# Redesigning a minibinder for 2-dehydropantolactone reductase

Target, 2-dehydropantolactone reductase from Saccharomycetales: MINIPRKELNDGSHIPKKELNDGSHIPIIGLGLAQIPATEVSDLVYTALKKGYRHFDSAAIYKNERGVCEGIAKWIKEDPGNNKRSDVWYTTKIFETEHGYEKTKNAIRVCLENAKTIGYIDMILVHSARSNWERRHGTWIALQEAVESGFVKTIGVSNYALKHVQELLEYKDLKIKPAVDQVELHPWLMREELVTYLQKNKIAPEAYSPLTRGMWLDDPTLVRIARKHNKSPAQILINWSLSKGFICLPRTSKPKRLDSNLEVFDFQLDREDLDLIEKRGEAHPTKKDSTDYPLDSEKTEEQLKREQESLKQNQ

Starting binder: SEAEEMAKYLPPDRAELFLAQLQVFEIFEDNTDLSDEEKRAEVDKILAKLSPENRKRIRVFLRLLFGVD

Computed backbone of the complex, before any changes:
Amino acid sequence: MINIPRKELNDGSHIPKKELNDGSHIPIIGLGLAQIPATEVSDLVYTALKKGYRHFDSAAIYKNERGVCEGIAKWIKEDPGNNKRSDVWYTTKIFETEHGYEKTKNAIRVCLENAKTIGYIDMILVHSARSNWERRHGTWIALQEAVESGFVKTIGVSNYALKHVQELLEYKDLKIKPAVDQVELHPWLMREELVTYLQKNKIAPEAYSPLTRGMWLDDPTLVRIARKHNKSPAQILINWSLSKGFICLPRTSKPKRLDSNLEVFDFQLDREDLDLIEKRGEAHPTKKDSTDYPLDSEKTEEQLKREQESLKQNQ
Amino acid sequence: SEAEEMAKYLPPDRAELFLAQLQVFEIFEDNTDLSDEEKRAEVDKILAKLSPENRKRIRVFLRLLFGVD
């Protein structure tokens, strides 16, 4: 638990990687790209690559996938002897309105169109569990076929509670386990039961909102520990997340935060630090908990049809 | 094209697959003049040049994205 991978080179170009259950290796820090405008995201990704980032997390609903891929492609072409596509991990996600075998196939095509400039997609996630058994199952089958086709290397889930992961692992036609479950994770929402189950089943927990959306950066205990280590509260939270074995996805558009969010490998939290950080009492999500969705949807068929019609109208 | 240029920066097996995928997109998304027979003939030419493993992958790719066996 207290072992944080350390950088072995002082060049700033390599973040430690975690081996996933399919044998692939994912950088343990990635840049979350939610809400980054499409007109800005290519430059942000390129800047982050120059600063040592090698893992980028997007989604179909972010509407910026193509720009992310263009930033990666620009970086590769600039110095192809040193800037290798295989050193970069690109994740995107299929939104719940596209659940179901046929709808997910169409959404996968769009993901591939947006990623043509980088040759393949490292990972596609089911963005949430917000549908029903038949539609979740159909989505997973389509994603398994995308892996078999070779243009997607790895598949996983996001916002899956314990019950949703258990459902998936019981599919009779399961061929590929999810490599990750990406959920909100930080000291105020540690999800110990889910995390224990995921890790036992070799599914990597991947933390989003690891910096609590800024809500608890001024927590007195966190500030004291930050001062003890001559770091910021944000750096303590990232280091804590890595110490739990999570893949960590901080988000920022500010260049100085890009640098400091990577400067988290030159210290270790001791046992006292961990005990104090983890003594939080009740769970406190930063927003409505996206994992809180029933297996058997309480939405009527008409509510589900209206959601589907709203998506078509917006296309 | 810029997409085709990316193949130069991929390992040989990955590059082979990627170029085949781009050719399939061109056949099915751009070429409204081709008959079904002509599309099948173009697909057969693509498959003949691939490794056995990439041939399997392209068949899945065709079925998954274009409904073609």

All structures here are computed, and so is every verdict on whether a change helps or hinders binding.

## E2→A/A3→L/L10→M

This variant scores far below the starting design, which serves as the baseline. Binder L10, in the loop after helix 1, rests against target R85 and Y120, whereas the more flexible methionine finds no lasting partner. In helix 1, A2 meets target K77, and L3 lies against target T117 instead of K116. The lost loop contact is a plausible cost, though the three changes cannot be separated.

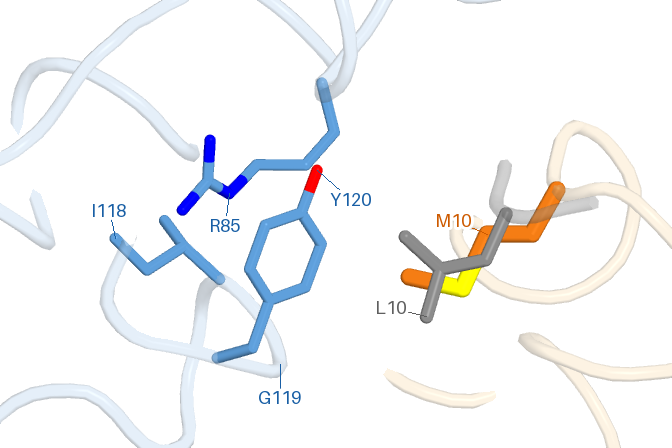
L10→M near target R85, I118, G119 and Y120, with the old side chain gray, the new one orange and target residues blue. Dashes in these pictures mark polar contacts in a single prediction; the discussion ignores those that don't recur across predictions.

## R14→W/L65→W/F66→D

The modelled interface deteriorates sharply, and the binder cannot be placed reliably. In the baseline, R14 in helix 2 hydrogen-bonds to the target G150 backbone, while L65 in helix 4 sits against target R109 and F151. Two bulky tryptophans may not fit these sites. F66 only grazes the target.

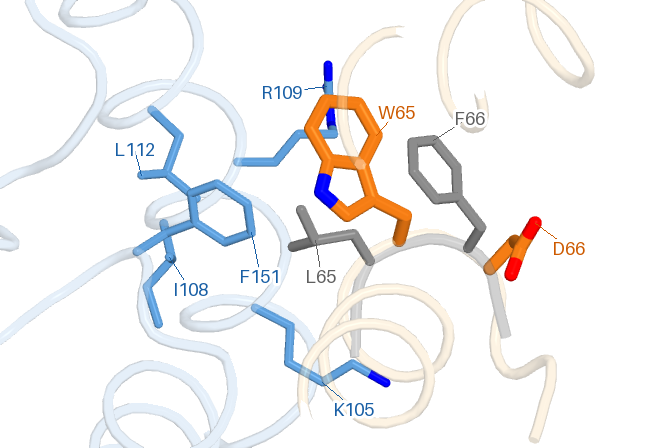
L65→W and F66→D beside target K105, R109, L112 and F151.

## Y9→E/F61→I/L65→Y

The variant falls far below the baseline, with no dependable binding position. Binder Y9 in helix 1 normally covers target I76, K77 and P80, and F61 in helix 4 meets target L112, S149 and F151. Removing both rings probably sacrifices nonpolar contact at two separate sites, and tyrosine may crowd position 65.

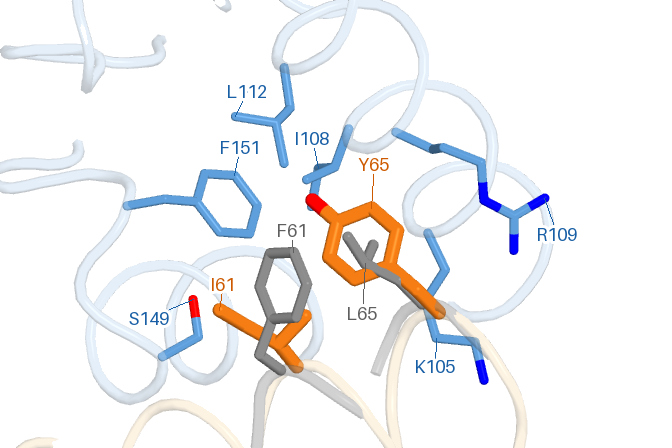
L65→Y and F61→I, overlaid on the baseline's pose, near target R109, L112, S149 and F151.

## L17→H/F25→M

Here the modelled interface deteriorates. In helix 2, H17 keeps leucine's contact with target G150, reaches F151 and hydrogen-bonds to the S149 backbone. Further along, M25 only brushes target L112 and E113, where phenylalanine lay against both and K116. A new hydrogen bond thus does not guarantee a net gain.

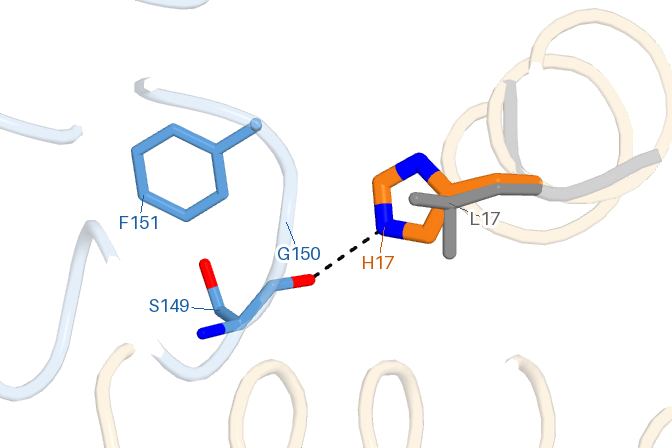
L17→H beside target S149, G150 and F151.

## E2→A/R14→E/F25→M

This combination scores below the baseline. Binder M25 preserves the phenylalanine's contacts this time, and A2 gives up only a marginal one. E14, however, loses arginine's hydrogen bond to target G150 and hardly reaches Y120 or K153. Glutamate cannot donate to a backbone carbonyl, which may contribute to the decline.

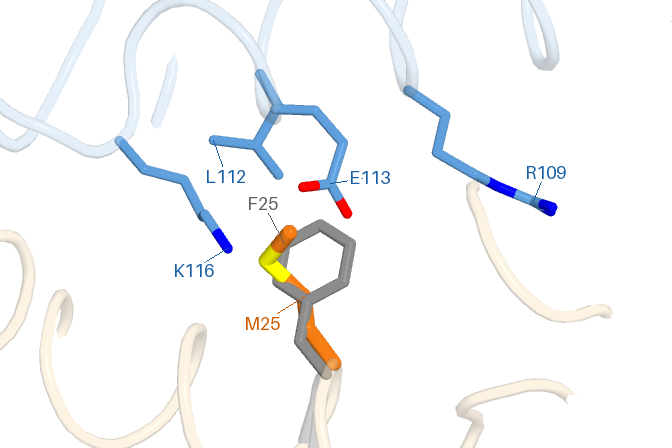
F25→M beside target R109, L112, E113 and K116.

## R14→Q/F18→H/N31→R

The modelled interface improves, and this variant becomes the baseline. Binder Q14 stays against target Y120 and hydrogen-bonds to K153; a neutral amide plausibly suits that lysine better than a positive arginine does. H18, also in helix 2, keeps contact with target G119, while loop residue R31 has no steady partner. Binder E5 also gains a salt bridge to target K77. No single change can be credited.

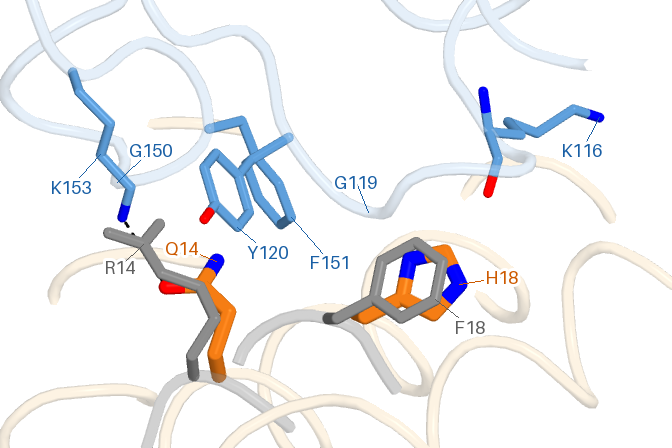
R14→Q and F18→H near target K116, G119, Y120 and K153.

## M6→Y/E29→H/V60→K

The result lies far below the new baseline. In helix 1, Y6 hydrogen-bonds to the target I118 backbone but leaves I76, and binder L10 loses target R85 and Y120, suggesting that the ring displaces its neighbour. In helix 2, H29 trades a salt bridge with target R109 for a hydrogen bond to E113. In helix 4, K60 retains target E148 but not S149.

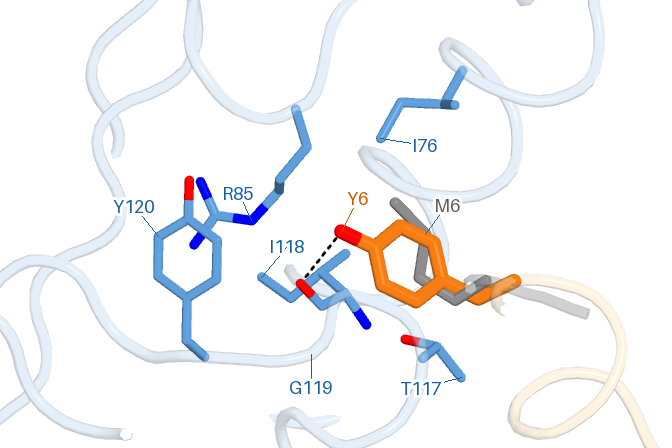
M6→Y among target I76, R85, T117, I118 and Y120.

## A3→V/L17→I

These conservative changes score below the baseline. Binder V3 meets target K116 just as alanine does. I17 keeps target G150 but loses F151, as does binder I58. Both new side chains branch next to the backbone, which helices tend to disfavor, so the cost may lie partly within the binder.

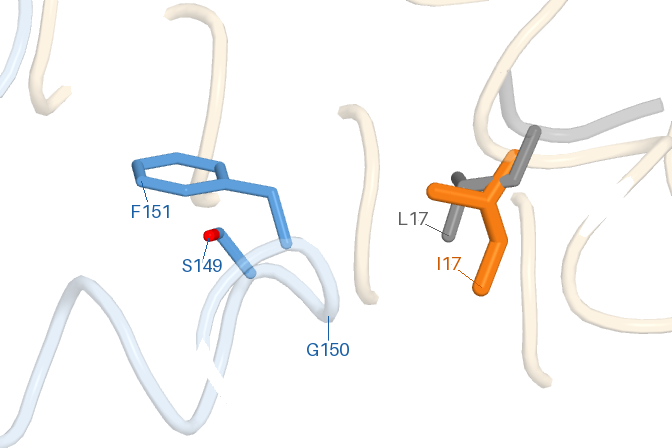
L17→I beside target S149, G150 and F151.

## L17→Q/F61→W/L65→E

The modelled interface deteriorates severely, leaving the binder's placement uncertain. Baseline residues L17 and F61 both meet target F151, and L65 lies against target I108 and R109. Making both leucines polar while enlarging the ring probably disrupts this nonpolar patch, even though glutamate could in principle pair with R109.

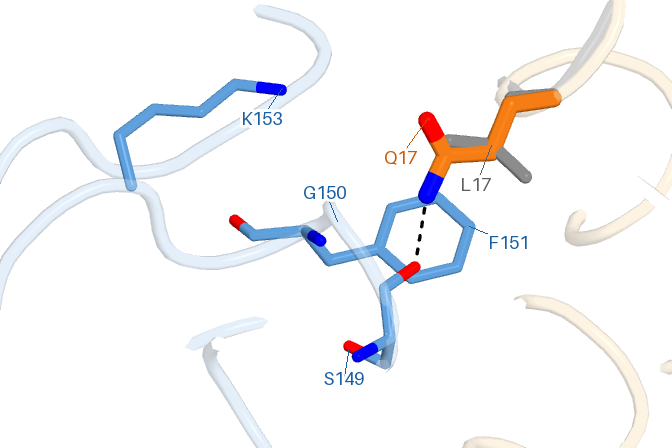
L17→Q near target S149, G150, F151 and K153.

## M6→Q/Y9→A/F61→N

This variant scores far below the baseline and yields no trustworthy complex. Binder M6 and Y9 together cover target I76, and F61 meets target F151. Two polar amides and a small alanine offer much less hydrophobic surface, a likely reason for the loss.

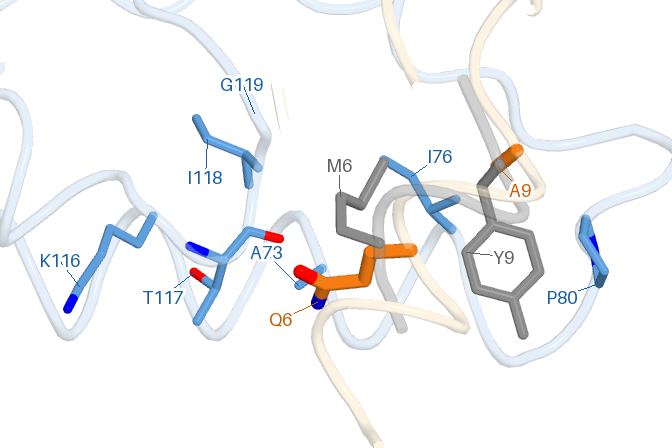
M6→Q and Y9→A, overlaid on the baseline's pose, near target A73, I76, P80 and I118.

## F25→M/F66→Y

The pair scores above the baseline and is carried forward. Both new side chains touch the target less: M25 just skims target E113, and Y66 in helix 4 skims R109. Elsewhere, binder Q21 gains a hydrogen bond to the target S149 backbone, and binder F61 meets S149 too. A small repositioning may be responsible, but the changed residues' own contacts do not explain the gain. F25→M also appears in two earlier, lower-scoring variants, so it cannot be called beneficial by itself.

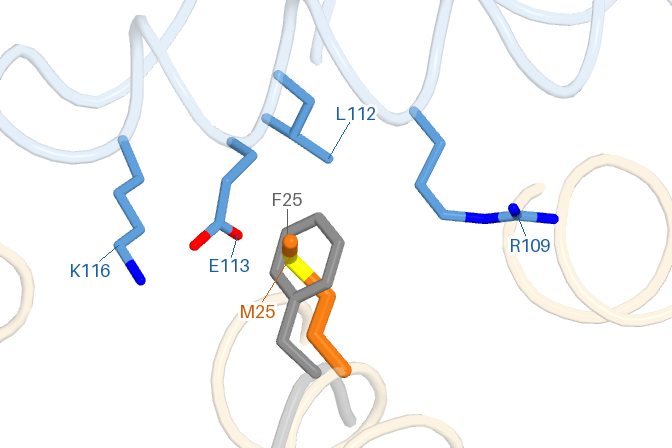
F25→M near target R109, L112, E113 and K116.

## L17→F/L65→Y

The modelled interface deteriorates markedly. Both rings reach target F151, and Y65 also meets target K105. Yet binder Q21 loses its hydrogen bond to target S149, and binder L64 leaves target A146. The added bulk may push neighbours out of place.

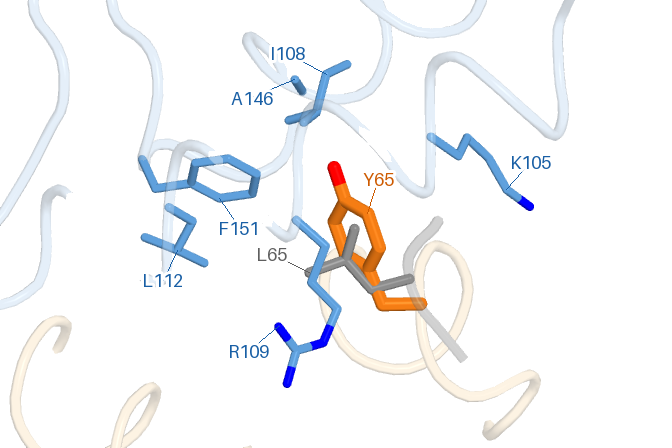
L65→Y among target K105, I108, R109, L112 and F151.

## L17→P/R57→Q/L64→A

This variant comes in below the baseline. In helix 4, Q57 hydrogen-bonds to the target S149 backbone, but binder Q21 loses its bond there. A64 gains a backbone hydrogen bond to target K105 while giving up leucine's contact with A146. P17 shifts from target G150 to F151, and proline may also distort helix 2.

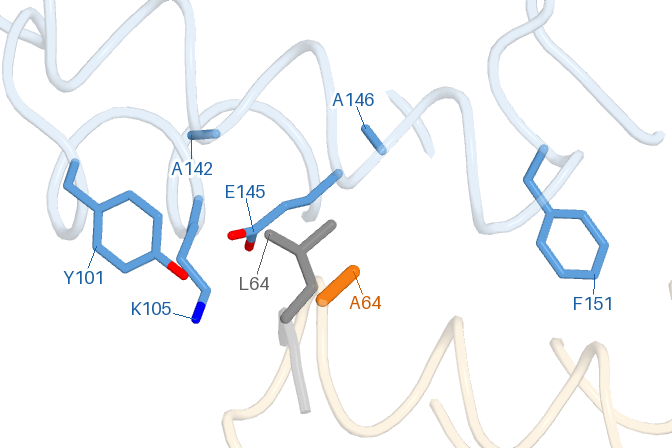
L64→A near target K105, E145, A146 and F151.

## Y9→D/Q14→F/L22→I

The variant scores well below the baseline, with no reliable docking arrangement. Aspartate cannot replace binder Y9's broad contact with target I76, K77 and P80, and phenylalanine cannot reproduce Q14's hydrogen bond to target K153. Either loss could matter, as could reshaping L22, which rests against target K116 from helix 2.

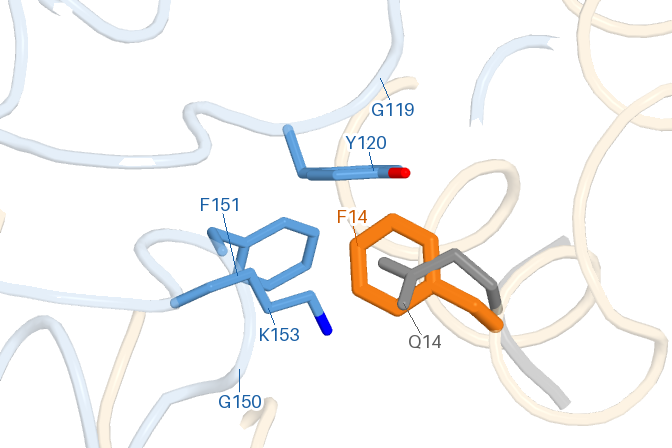
Q14→F near target G119, Y120, G150 and K153.

## E26→D/V60→A

The modelled interface deteriorates substantially. Binder position 26 has no steady target contact before or after. V60 spans target E145, E148 and S149, whereas alanine reaches only E148, and binder Q21 loses its hydrogen bond. The smaller side chain at 60 is the likelier cause, although an indirect effect of D26 remains possible.

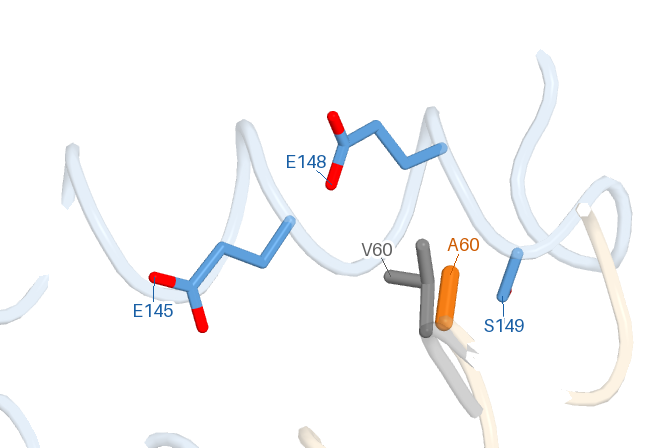
V60→A beside target E145, E148 and S149.

## Q21→L/L64→D

This pair scores below the baseline. In helix 2, L21 still meets target F151, but its side chain cannot hydrogen-bond to S149. Binder D64 loses target A146 and puts a negative charge near E145, a repulsion that nearby K105 may not offset.

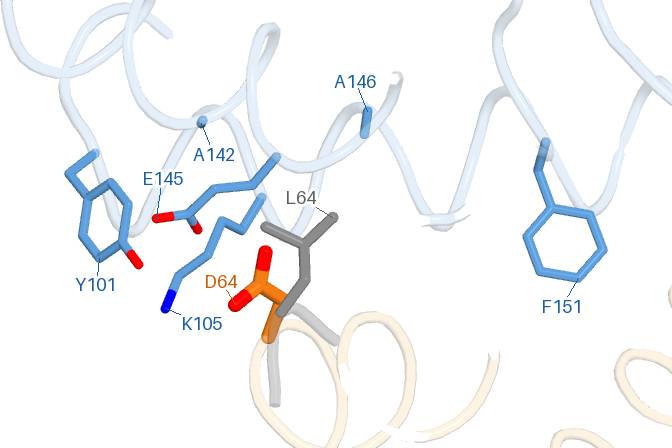
L64→D near target K105, E145, A146 and F151.

## L10→Y/L17→V/E29→D

The variant ends far below the baseline, and its position on the target is unresolved. Tyrosine may be too large for binder L10's site at target R85 and Y120. Valine shortens the side chain facing target G150, and aspartate may fall short of E29's salt-bridge partner, target R109.

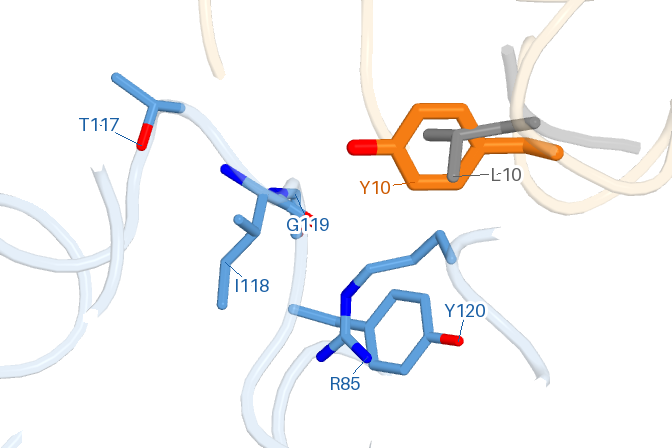
L10→Y near target R85, I118, G119 and Y120.

## The final design

The best design carries R14→Q/F18→H/N31→R and F25→M/F66→Y. It scores far above the start, with a confidently predicted interface.

Final binder: SEAEEMAKYLPPDQAELHLAQLQVMEIFEDRTDLSDEEKRAEVDKILAKLSPENRKRIRVFLRLLYGVD

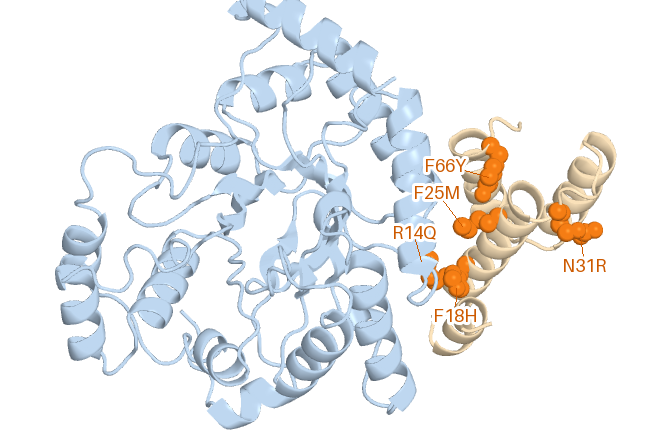
The final complex, with the target pale blue, the binder pale orange and side chains that differ from the start as orange spheres.

## What this target wants

Because every variant combines changes, preferences at single positions are inferences. The predictions favor nonpolar contact in two regions. In one, binder M6 and aromatic Y9 cover target I76 and its surroundings, with L10 against target R85 and Y120. In the other, binder L17, V60, F61, L64 and L65 line the target surface around R109, L112 and E145 to G150. Medium-sized aliphatic side chains suit these positions, apart from the phenyl ring at 61.

The favored polar contacts join binder Q14 to target K153, H18 and Q21 to the target backbone at G119 and S149, and E5 and E29 to target K77 and R109.

The predictions argue against larger rings at binder positions 6, 10, 17 and 65, smaller side chains at 9, 60 and 64, and acidic residues at 9, 14, 64 and 65. Extra contacts or hydrogen bonds are a poor guide when existing ones are lost in exchange.